Client: Which surface of the target does the binder cover? The target is a minor capsid protein from Methylobacteriaceae, possibly just one domain.

Target sequence: MRLDLLADFLELRGIGTPGIDIFEDQMPADCRTGVLLKLPLQGIDIDHELPGYFRGKVQAIVRAQKAEDGDRLAKRVMDALTLYRHGLVDKEGREVLFINHMRPKTLPIIYPRSEGNGKEWSINMDASYVLR

Starting minibinder, 66 residues: GSRPLTTNELIDEFFDLQFQKLLKYAEENGLDLDDVEDYEEIGEAVEKLFSLEALKQFVREKKRQQ

Predicted starting complex, target first:
């Protein structure tokens, strides 16, 4: 999975800007409103019969100060990441990631932040995809 | 075509065919892939249509025919 391409895709959908309020792997502690994209720590299985094909999880974490704002942003992120047969291109216009399907496991899950103010919404996606 | 398809081409063919079945299933049952309220029923169809075993079986059979 290419989190950088998903972050760029969220920018195209009007969710935010990578490096400002869309982050990969780690979000700044002082960020008050934003989206974090993460992959599972356990890694992704390789199927030697199906080179380039992967099944994995993608997590998006929405941070917001007010519940209404976070609910709205979390829904937009979940809806934007719900994809069927969608190709994502690199900077050279090559389709390097093809998402067969990516869909949420549950509705967004709300947590208070362990540090700082505000709340976080966890969006847990199952993905089936090909890296080209 | 007359040439053998690569594994990657077969994977794409499988998902294209199964996606058309998913679209037909959704239409027949009044489901919308973009509606989160239909998410559970769509998800059950996705698990049946796109299982790893079904994909492997499709790829193996196609390679046998080539």
């Amino acid at each position: 999975m290419r989190l950088d391409l998903l972050a760029d895709f969220l920018e195209l959908r009007g969710i935010g800007t990578p490096g400002i309020d869309i982050f990969e792997d780690q979000m700044p502690a002082d960020c008050r409103t934003g989206v974090l994209l993460k992959l599972p720590l356990q890694g992704i299985d390789i199927d030697h019969e199906l080179p380039g094909y992967f099944r994995g999880k993608v997590q998006a974490i929405v941070r917001a100060q007010k519940a209404e704002d976070g609910d709205r942003l979390a829904k937009r992120v979940m809806d934007a990441l719900t994809l069927y047969r969608h190709g994502l291109v690199d900077k050279e216009g090559r389709e390097v990631l093809f998402i067969n399907h990516m869909r949420p496991k549950t509705l967004p899950i709300i947590y208070p932040r362990s540090e700082g103010n505000g709340k976080e919404w966890s969006i847990n996606m199952d993905a089936s995809y090909v890296l080209r | 075509g007359s040439r053998p398809l690569t594994t990657n081409e077969l994977i794409d063919e499988f998902f294209d065919l199964q996606f058309q079945k998913l679209l037909k299933y959704a239409e027949e049952n009044g489901l919308d892939l973009d509606d989160v309220e239909d998410y559970e029923e769509i998800g059950e169809a996705v698990e049946k249509l796109f299982s790893l075993e079904a994909l492997k079986q499709f790829v193996r059979e196609k390679k046998r025919q080539q």

Consultant: It covers strands and neighboring loops, from target Leu50 and Tyr53 across His101 to Tyr84 and Arg85. All structures and binding effects here are predictions, obtained by scoring computer-modelled interfaces, and none is measured.

Client: In the binder, what about leucine 55 to tryptophan, valine 59 to tryptophan and arginine 60 to asparagine?

Consultant: That mutant is far inferior by the score, so the starting sequence remains the working design. Both tryptophans still meet target Leu50, but Asn60 loses the salt bridge to target Glu49. Crowding and lost charge pairing could both contribute.

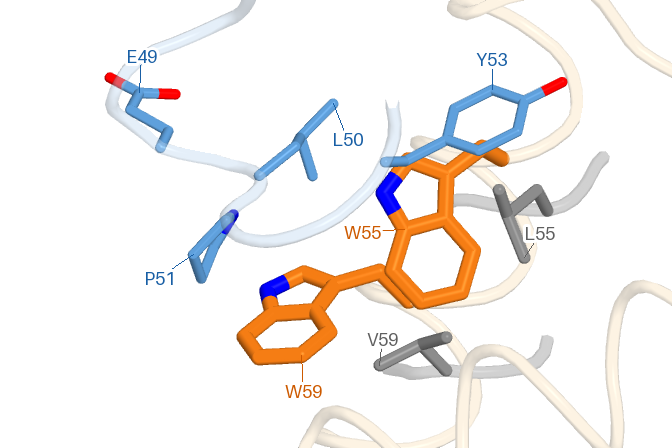
Leucine 55 to tryptophan and valine 59 to tryptophan near target Leu50 and Tyr53, with old side chains gray, new ones orange and target residues blue. Here and below, any dashes link polar atoms that lie close in one sampled model; only those that persist from model to model count as bonds in the text.

Client: Glutamate 13 to glutamine, with leucine 33 to valine?

Consultant: The score is about level, and neither is kept. Position 13 has no steady target contact either way. Val33 preserves packing against target Tyr84 and adds a backbone hydrogen bond, without evident benefit.

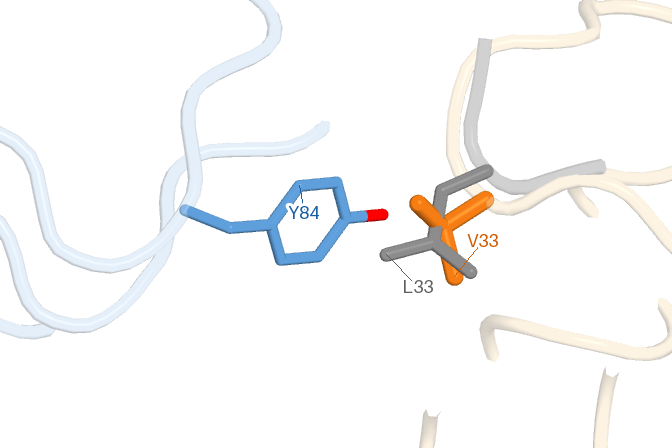
Leucine 33 to valine beside target Tyr84.

Client: Phenylalanine 15 to lysine, valine 36 to leucine and tyrosine 39 to histidine?

Consultant: Far inferior by the score, and dropped. No reliable placement emerges, so the new contacts are unknown. Phe15 originally rests on target Tyr53 and Asn100, where burying a charge could be costly, but the other mutations may matter too.

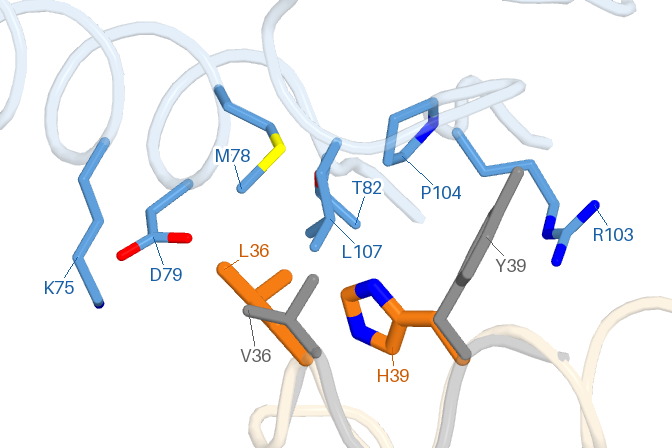
Tyrosine 39 to histidine and valine 36 to leucine, overlaid on the earlier pose near target Met78, Pro104 and Leu107.

Client: Threonine 7 to aspartate, phenylalanine 15 to tyrosine and leucine 22 to phenylalanine?

Consultant: We discard this mutant as far inferior by the score. Tyr15 gains hydrogen bonds to target Tyr53 and Ser128, and Phe22 still meets target Tyr84. However, Asp7 leaves target Leu50 and grazes Glu49, which may repel it, while binder Asp12 loses its bridge to target Arg85.

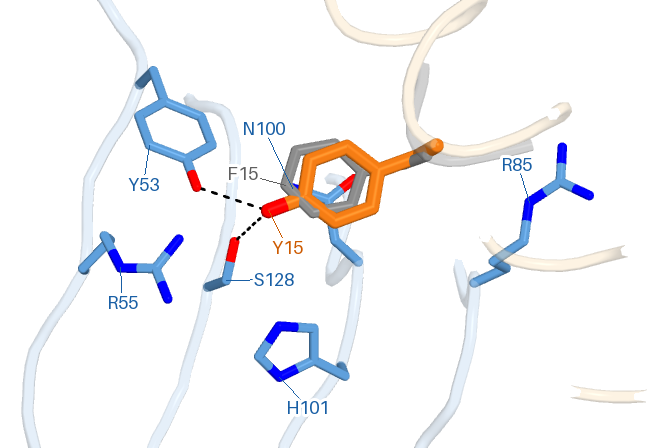
Phenylalanine 15 to tyrosine near target Tyr53, Asn100 and Ser128.

Client: Asparagine 8 to leucine, with aspartate 34 to tyrosine?

Consultant: Superior by the score, this becomes the working design. Asn8 only brushes target Pro51, whereas Leu8 nestles against target Gly52 and Val130. Tyr34 reaches target Thr82 and Tyr84, where aspartate makes no lasting contact. Both plausibly bury more nonpolar surface, though their shares cannot be separated.

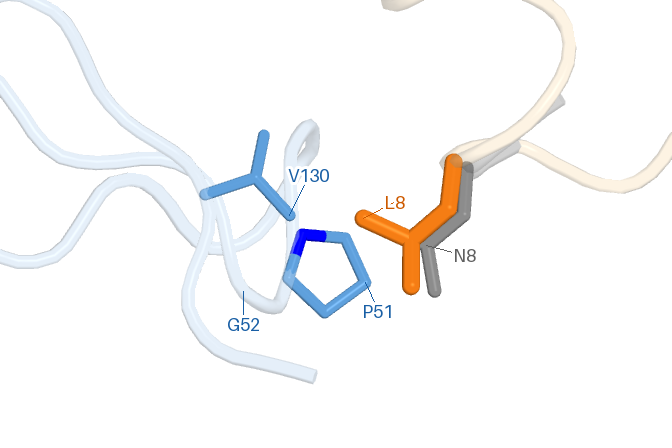
Asparagine 8 to leucine near target Gly52 and Val130.

Client: Valine 36 to serine and tyrosine 39 to methionine?

Consultant: The pair is superior by the score and joins the working design. Ser36 largely withdraws from target Leu107. Met39 keeps tyrosine's contacts with target Arg103 and Pro104, but trades Lys105 for Thr106 and Leu107. Flexible methionine may fit this patch better beside a small neighbor.

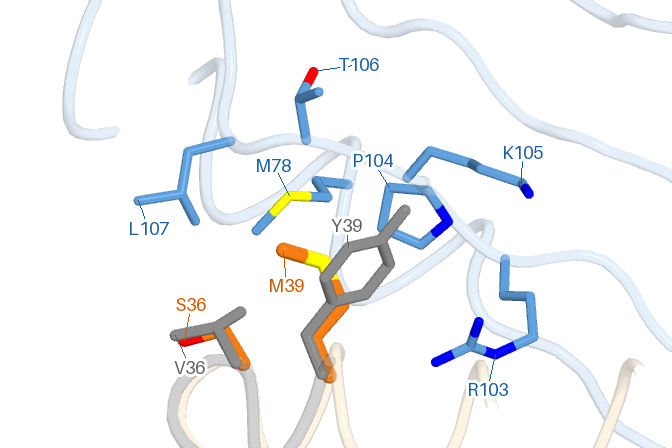
Tyrosine 39 to methionine and valine 36 to serine near target Pro104, Thr106 and Leu107.

Client: Leucine 22 to lysine, with arginine 60 to phenylalanine?

Consultant: By the score it is far inferior, so we leave it. Lys22 still lies against target Tyr84, but Phe60 cannot pair with target Glu49. That bridge also disappears in the Asn60 mutant, suggesting the positive charge is useful.

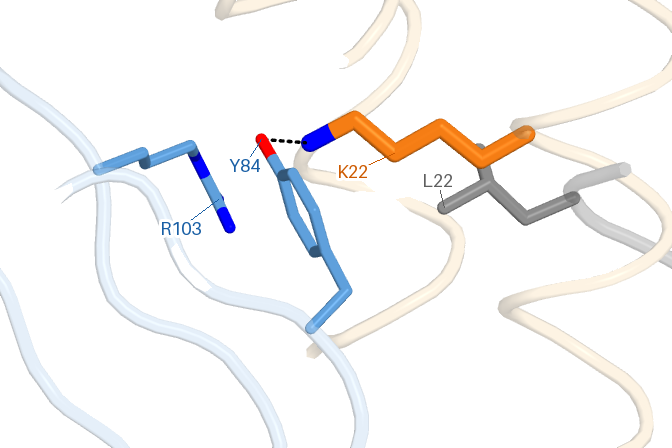
Leucine 22 to lysine near target Tyr84 and Arg103.

Client: Tyrosine 25 to phenylalanine and glutamate 37 to aspartate?

Consultant: The score is essentially unchanged, and the working design stands. Neither position engages the target steadily, before or after these conservative mutations.

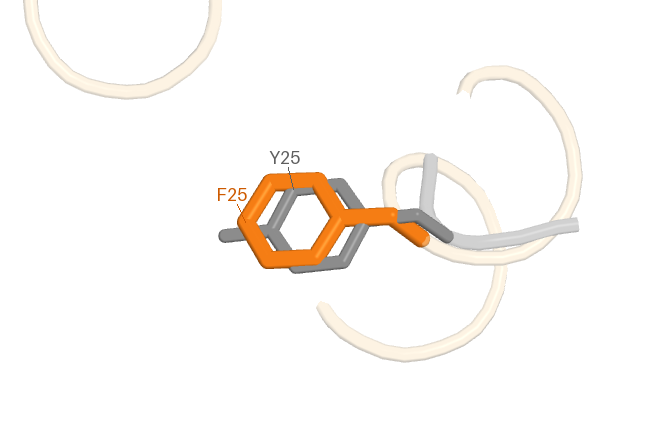
Tyrosine 25 to phenylalanine, with no target residue close enough to draw.

Client: Isoleucine 11 to aspartate, serine 36 to tryptophan and leucine 55 to valine?

Consultant: These are far inferior by the score and set aside. Trp36 reaches target Leu107, but binder Met39 loses it. Val55 retains target Leu50 and Tyr53, while Asp11 abandons both, probably because a carboxylate suits that hydrophobic patch poorly.

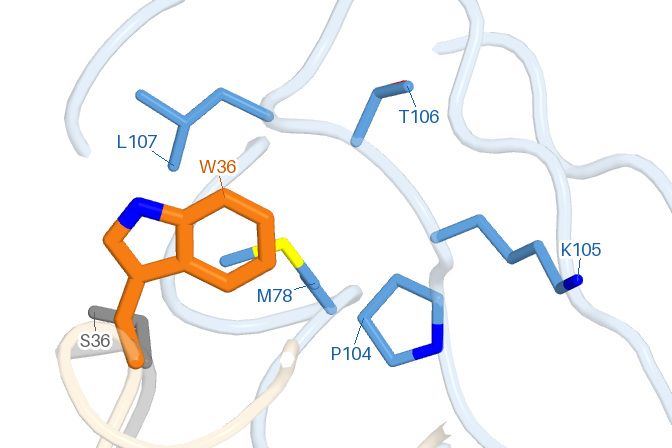
Serine 36 to tryptophan near target Met78 and Leu107.

Client: Phenylalanine 15 to tyrosine, leucine 52 to alanine and leucine 55 to methionine?

Consultant: The result is inferior by the score and is not kept. Met55 preserves leucine's contacts, but Tyr15 shifts from target Tyr53 toward Arg85, and little Ala52 hardly reaches target Arg55. Looser packing may be responsible.

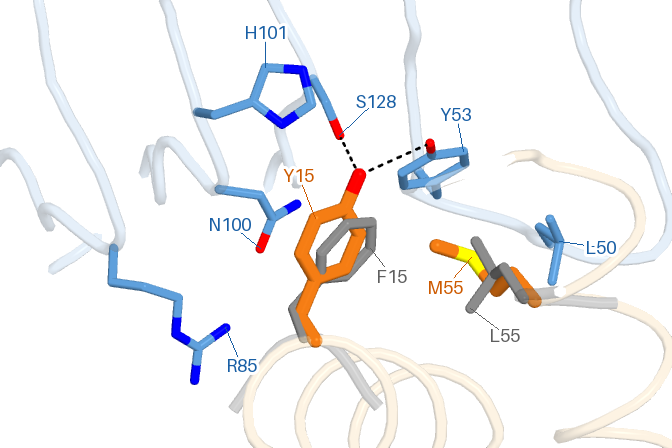
Phenylalanine 15 to tyrosine and leucine 55 to methionine near target Leu50, Tyr53 and Asn100.

Client: Leucine 22 to methionine, with leucine 55 to valine?

Consultant: It roughly ties by the score, so nothing changes. Met22 leaves target Tyr84, and Val55 holds target Tyr53 but not Leu50. Those contacts may be dispensable, or offset by new backbone hydrogen bonds. Valine's tolerance here points toward Asp11 or Trp36 in the earlier setback.

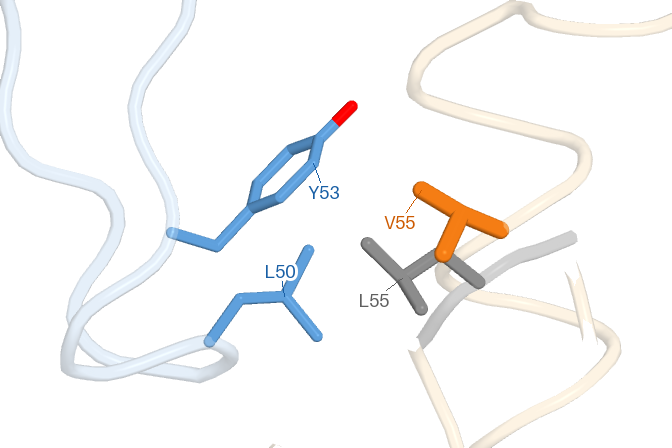
Leucine 55 to valine near target Leu50 and Tyr53.

Client: Phenylalanine 19 to tryptophan and leucine 52 to isoleucine?

Consultant: This one is inferior by the score, and we pass over it. Trp19 retains target Tyr84 and Arg85, while Ile52 adds target Asp47 and Leu50 to its Arg55 contact. Yet binder Asp12 loses its salt bridge and binder Val59 its packing, so the new shapes may unsettle their surroundings.

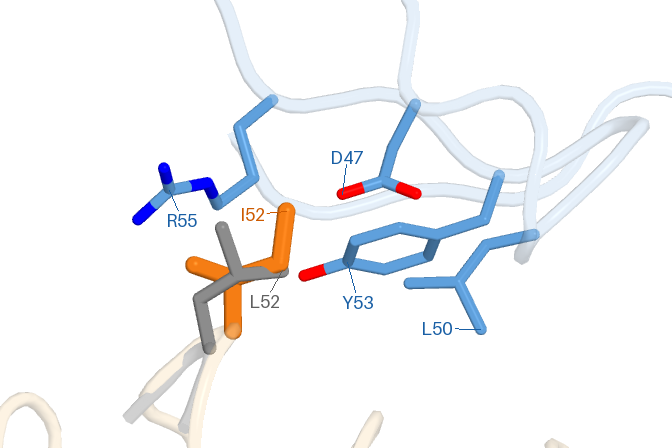
Leucine 52 to isoleucine near target Asp47, Leu50 and Arg55.

Client: Serine 2 to proline, leucine 33 to valine and phenylalanine 50 to methionine?

Consultant: Together they are superior by the score and enter the working design. Pro2 stays clear of the target, Val33 keeps target Tyr84, and Met50 replaces phenylalanine against target His101. Binder Phe15 gains target His101 and binder Ser36 settles on target Met78, suggesting a subtle repacking that cannot be credited to one mutation.

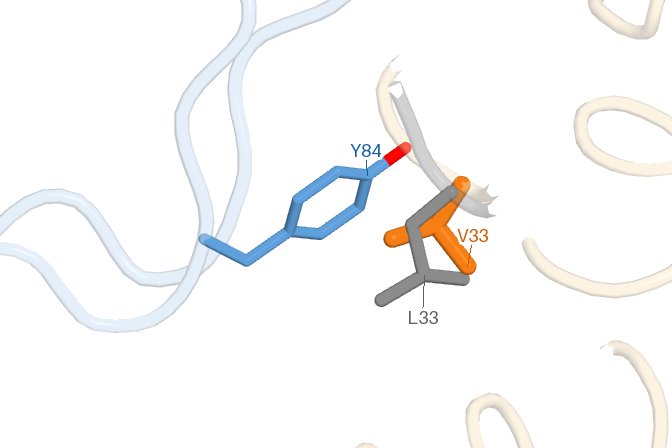
Leucine 33 to valine against target Tyr84.

Client: Phenylalanine 19 to glycine, lysine 56 to histidine and valine 59 to serine?

Consultant: The score marks this as far inferior, and it is dropped. Gly19 forfeits the ring's packing against target Tyr84 and Arg85, leaving a backbone hydrogen bond. His56 exchanges the salt bridge to target Asp47 for a hydrogen bond, and Ser59 scarcely meets target Leu50. Glycine may also destabilize the helix.

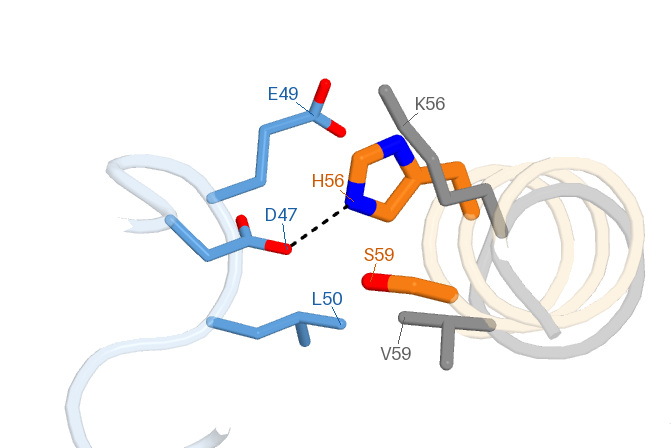
Lysine 56 to histidine and valine 59 to serine near target Asp47, Glu49 and Leu50.

Client: Isoleucine 11 to phenylalanine, with isoleucine 42 to methionine?

Consultant: Far inferior by the score, so the working design stays. Position 42 loses only a marginal contact with target Tyr84. Phe11 adds target Pro51 to Leu50 and Tyr53, but binder Thr7 and Leu8 lose contacts, suggesting the ring displaces its neighbors.

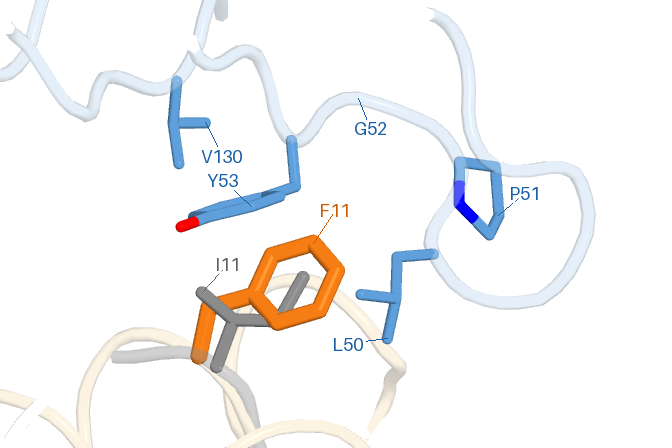
Isoleucine 11 to phenylalanine near target Leu50, Pro51 and Tyr53.

Client: Aspartate 12 to tyrosine, isoleucine 42 to methionine and leucine 52 to isoleucine?

Consultant: The combination is far inferior by the score and goes no further. Tyr12 gains target Phe98 and Val130 but sacrifices the salt bridge to Arg85. Met42 grazes target Arg103. Ile52 again spreads onto target Leu50 while binder Val59 loses it, perhaps competing for space.

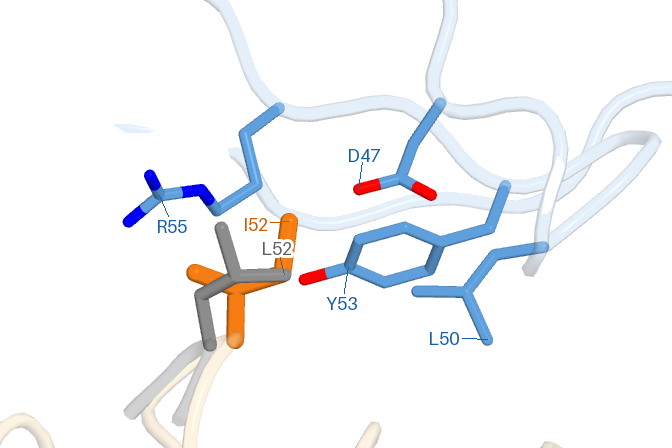
Leucine 52 to isoleucine near target Leu50, Tyr53 and Arg55.

Client: Phenylalanine 15 to leucine, valine 46 to alanine and leucine 52 to isoleucine?

Consultant: By the score, this mutant is far inferior and is not adopted. Leu15 loses target His101, and Ala46 loses both target His101 and Arg103. Ile52 again touches more of the target, but the shorter side chains probably leave the center underfilled.

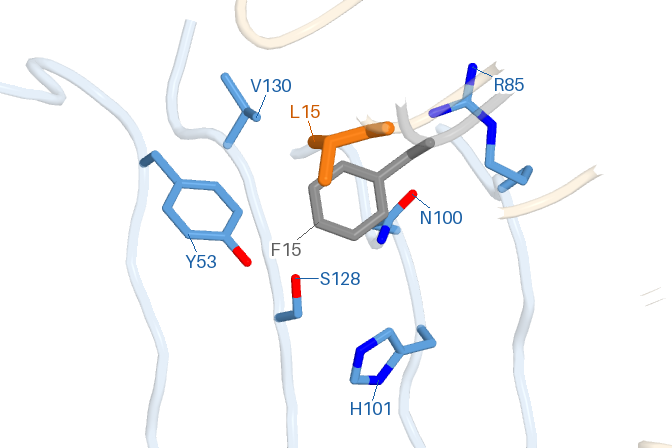
Phenylalanine 15 to leucine near target Tyr53, Asn100 and His101.

Client: Which design is best overall?

Consultant: The working design carrying Pro2, Leu8, Val33, Tyr34, Ser36, Met39 and Met50. It is far superior to the start by the score, with a confidently predicted interface.

Final sequence: GPRPLTTLELIDEFFDLQFQKLLKYAEENGLDVYDSEDMEEIGEAVEKLMSLEALKQFVREKKRQQ

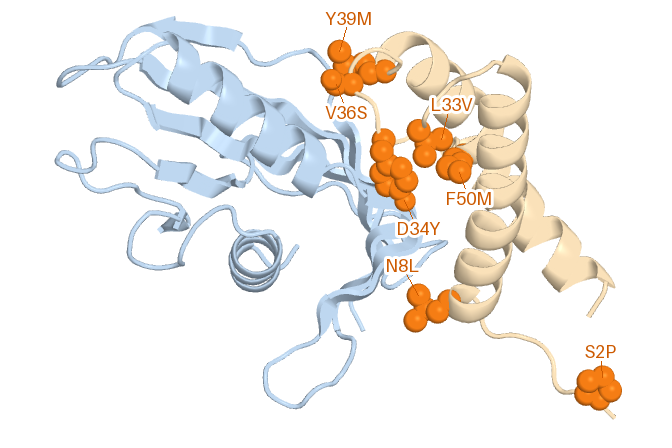
The final complex, with the target pale blue, the binder pale orange and side chains differing from the start as orange spheres.

Client: So what does this target want?

Consultant: The predictions favor medium-sized hydrophobic side chains at binder positions 11, 55 and 59 around target Leu50 and Tyr53, with Leu8 by target Gly52 and Leu52 on target Arg55. Binder Phe15, Val46 and Met50 cover target His101. Binder Phe19, Val33 and Tyr34 surround target Tyr84, and flexible Met39, beside small Ser36, covers target Pro104 and Leu107.

They also favor complementary charges: binder Asp12 and Asp16 for target Arg85, and binder Lys56 and Arg60 for target Asp47 and Glu49. They argue against charging the hydrophobic patches, crowding target Leu50 with large rings, shrinking central side chains or giving up salt bridges. Because mutations come in groups, these preferences remain inferences, and extra contacts alone do not ensure stronger predicted binding.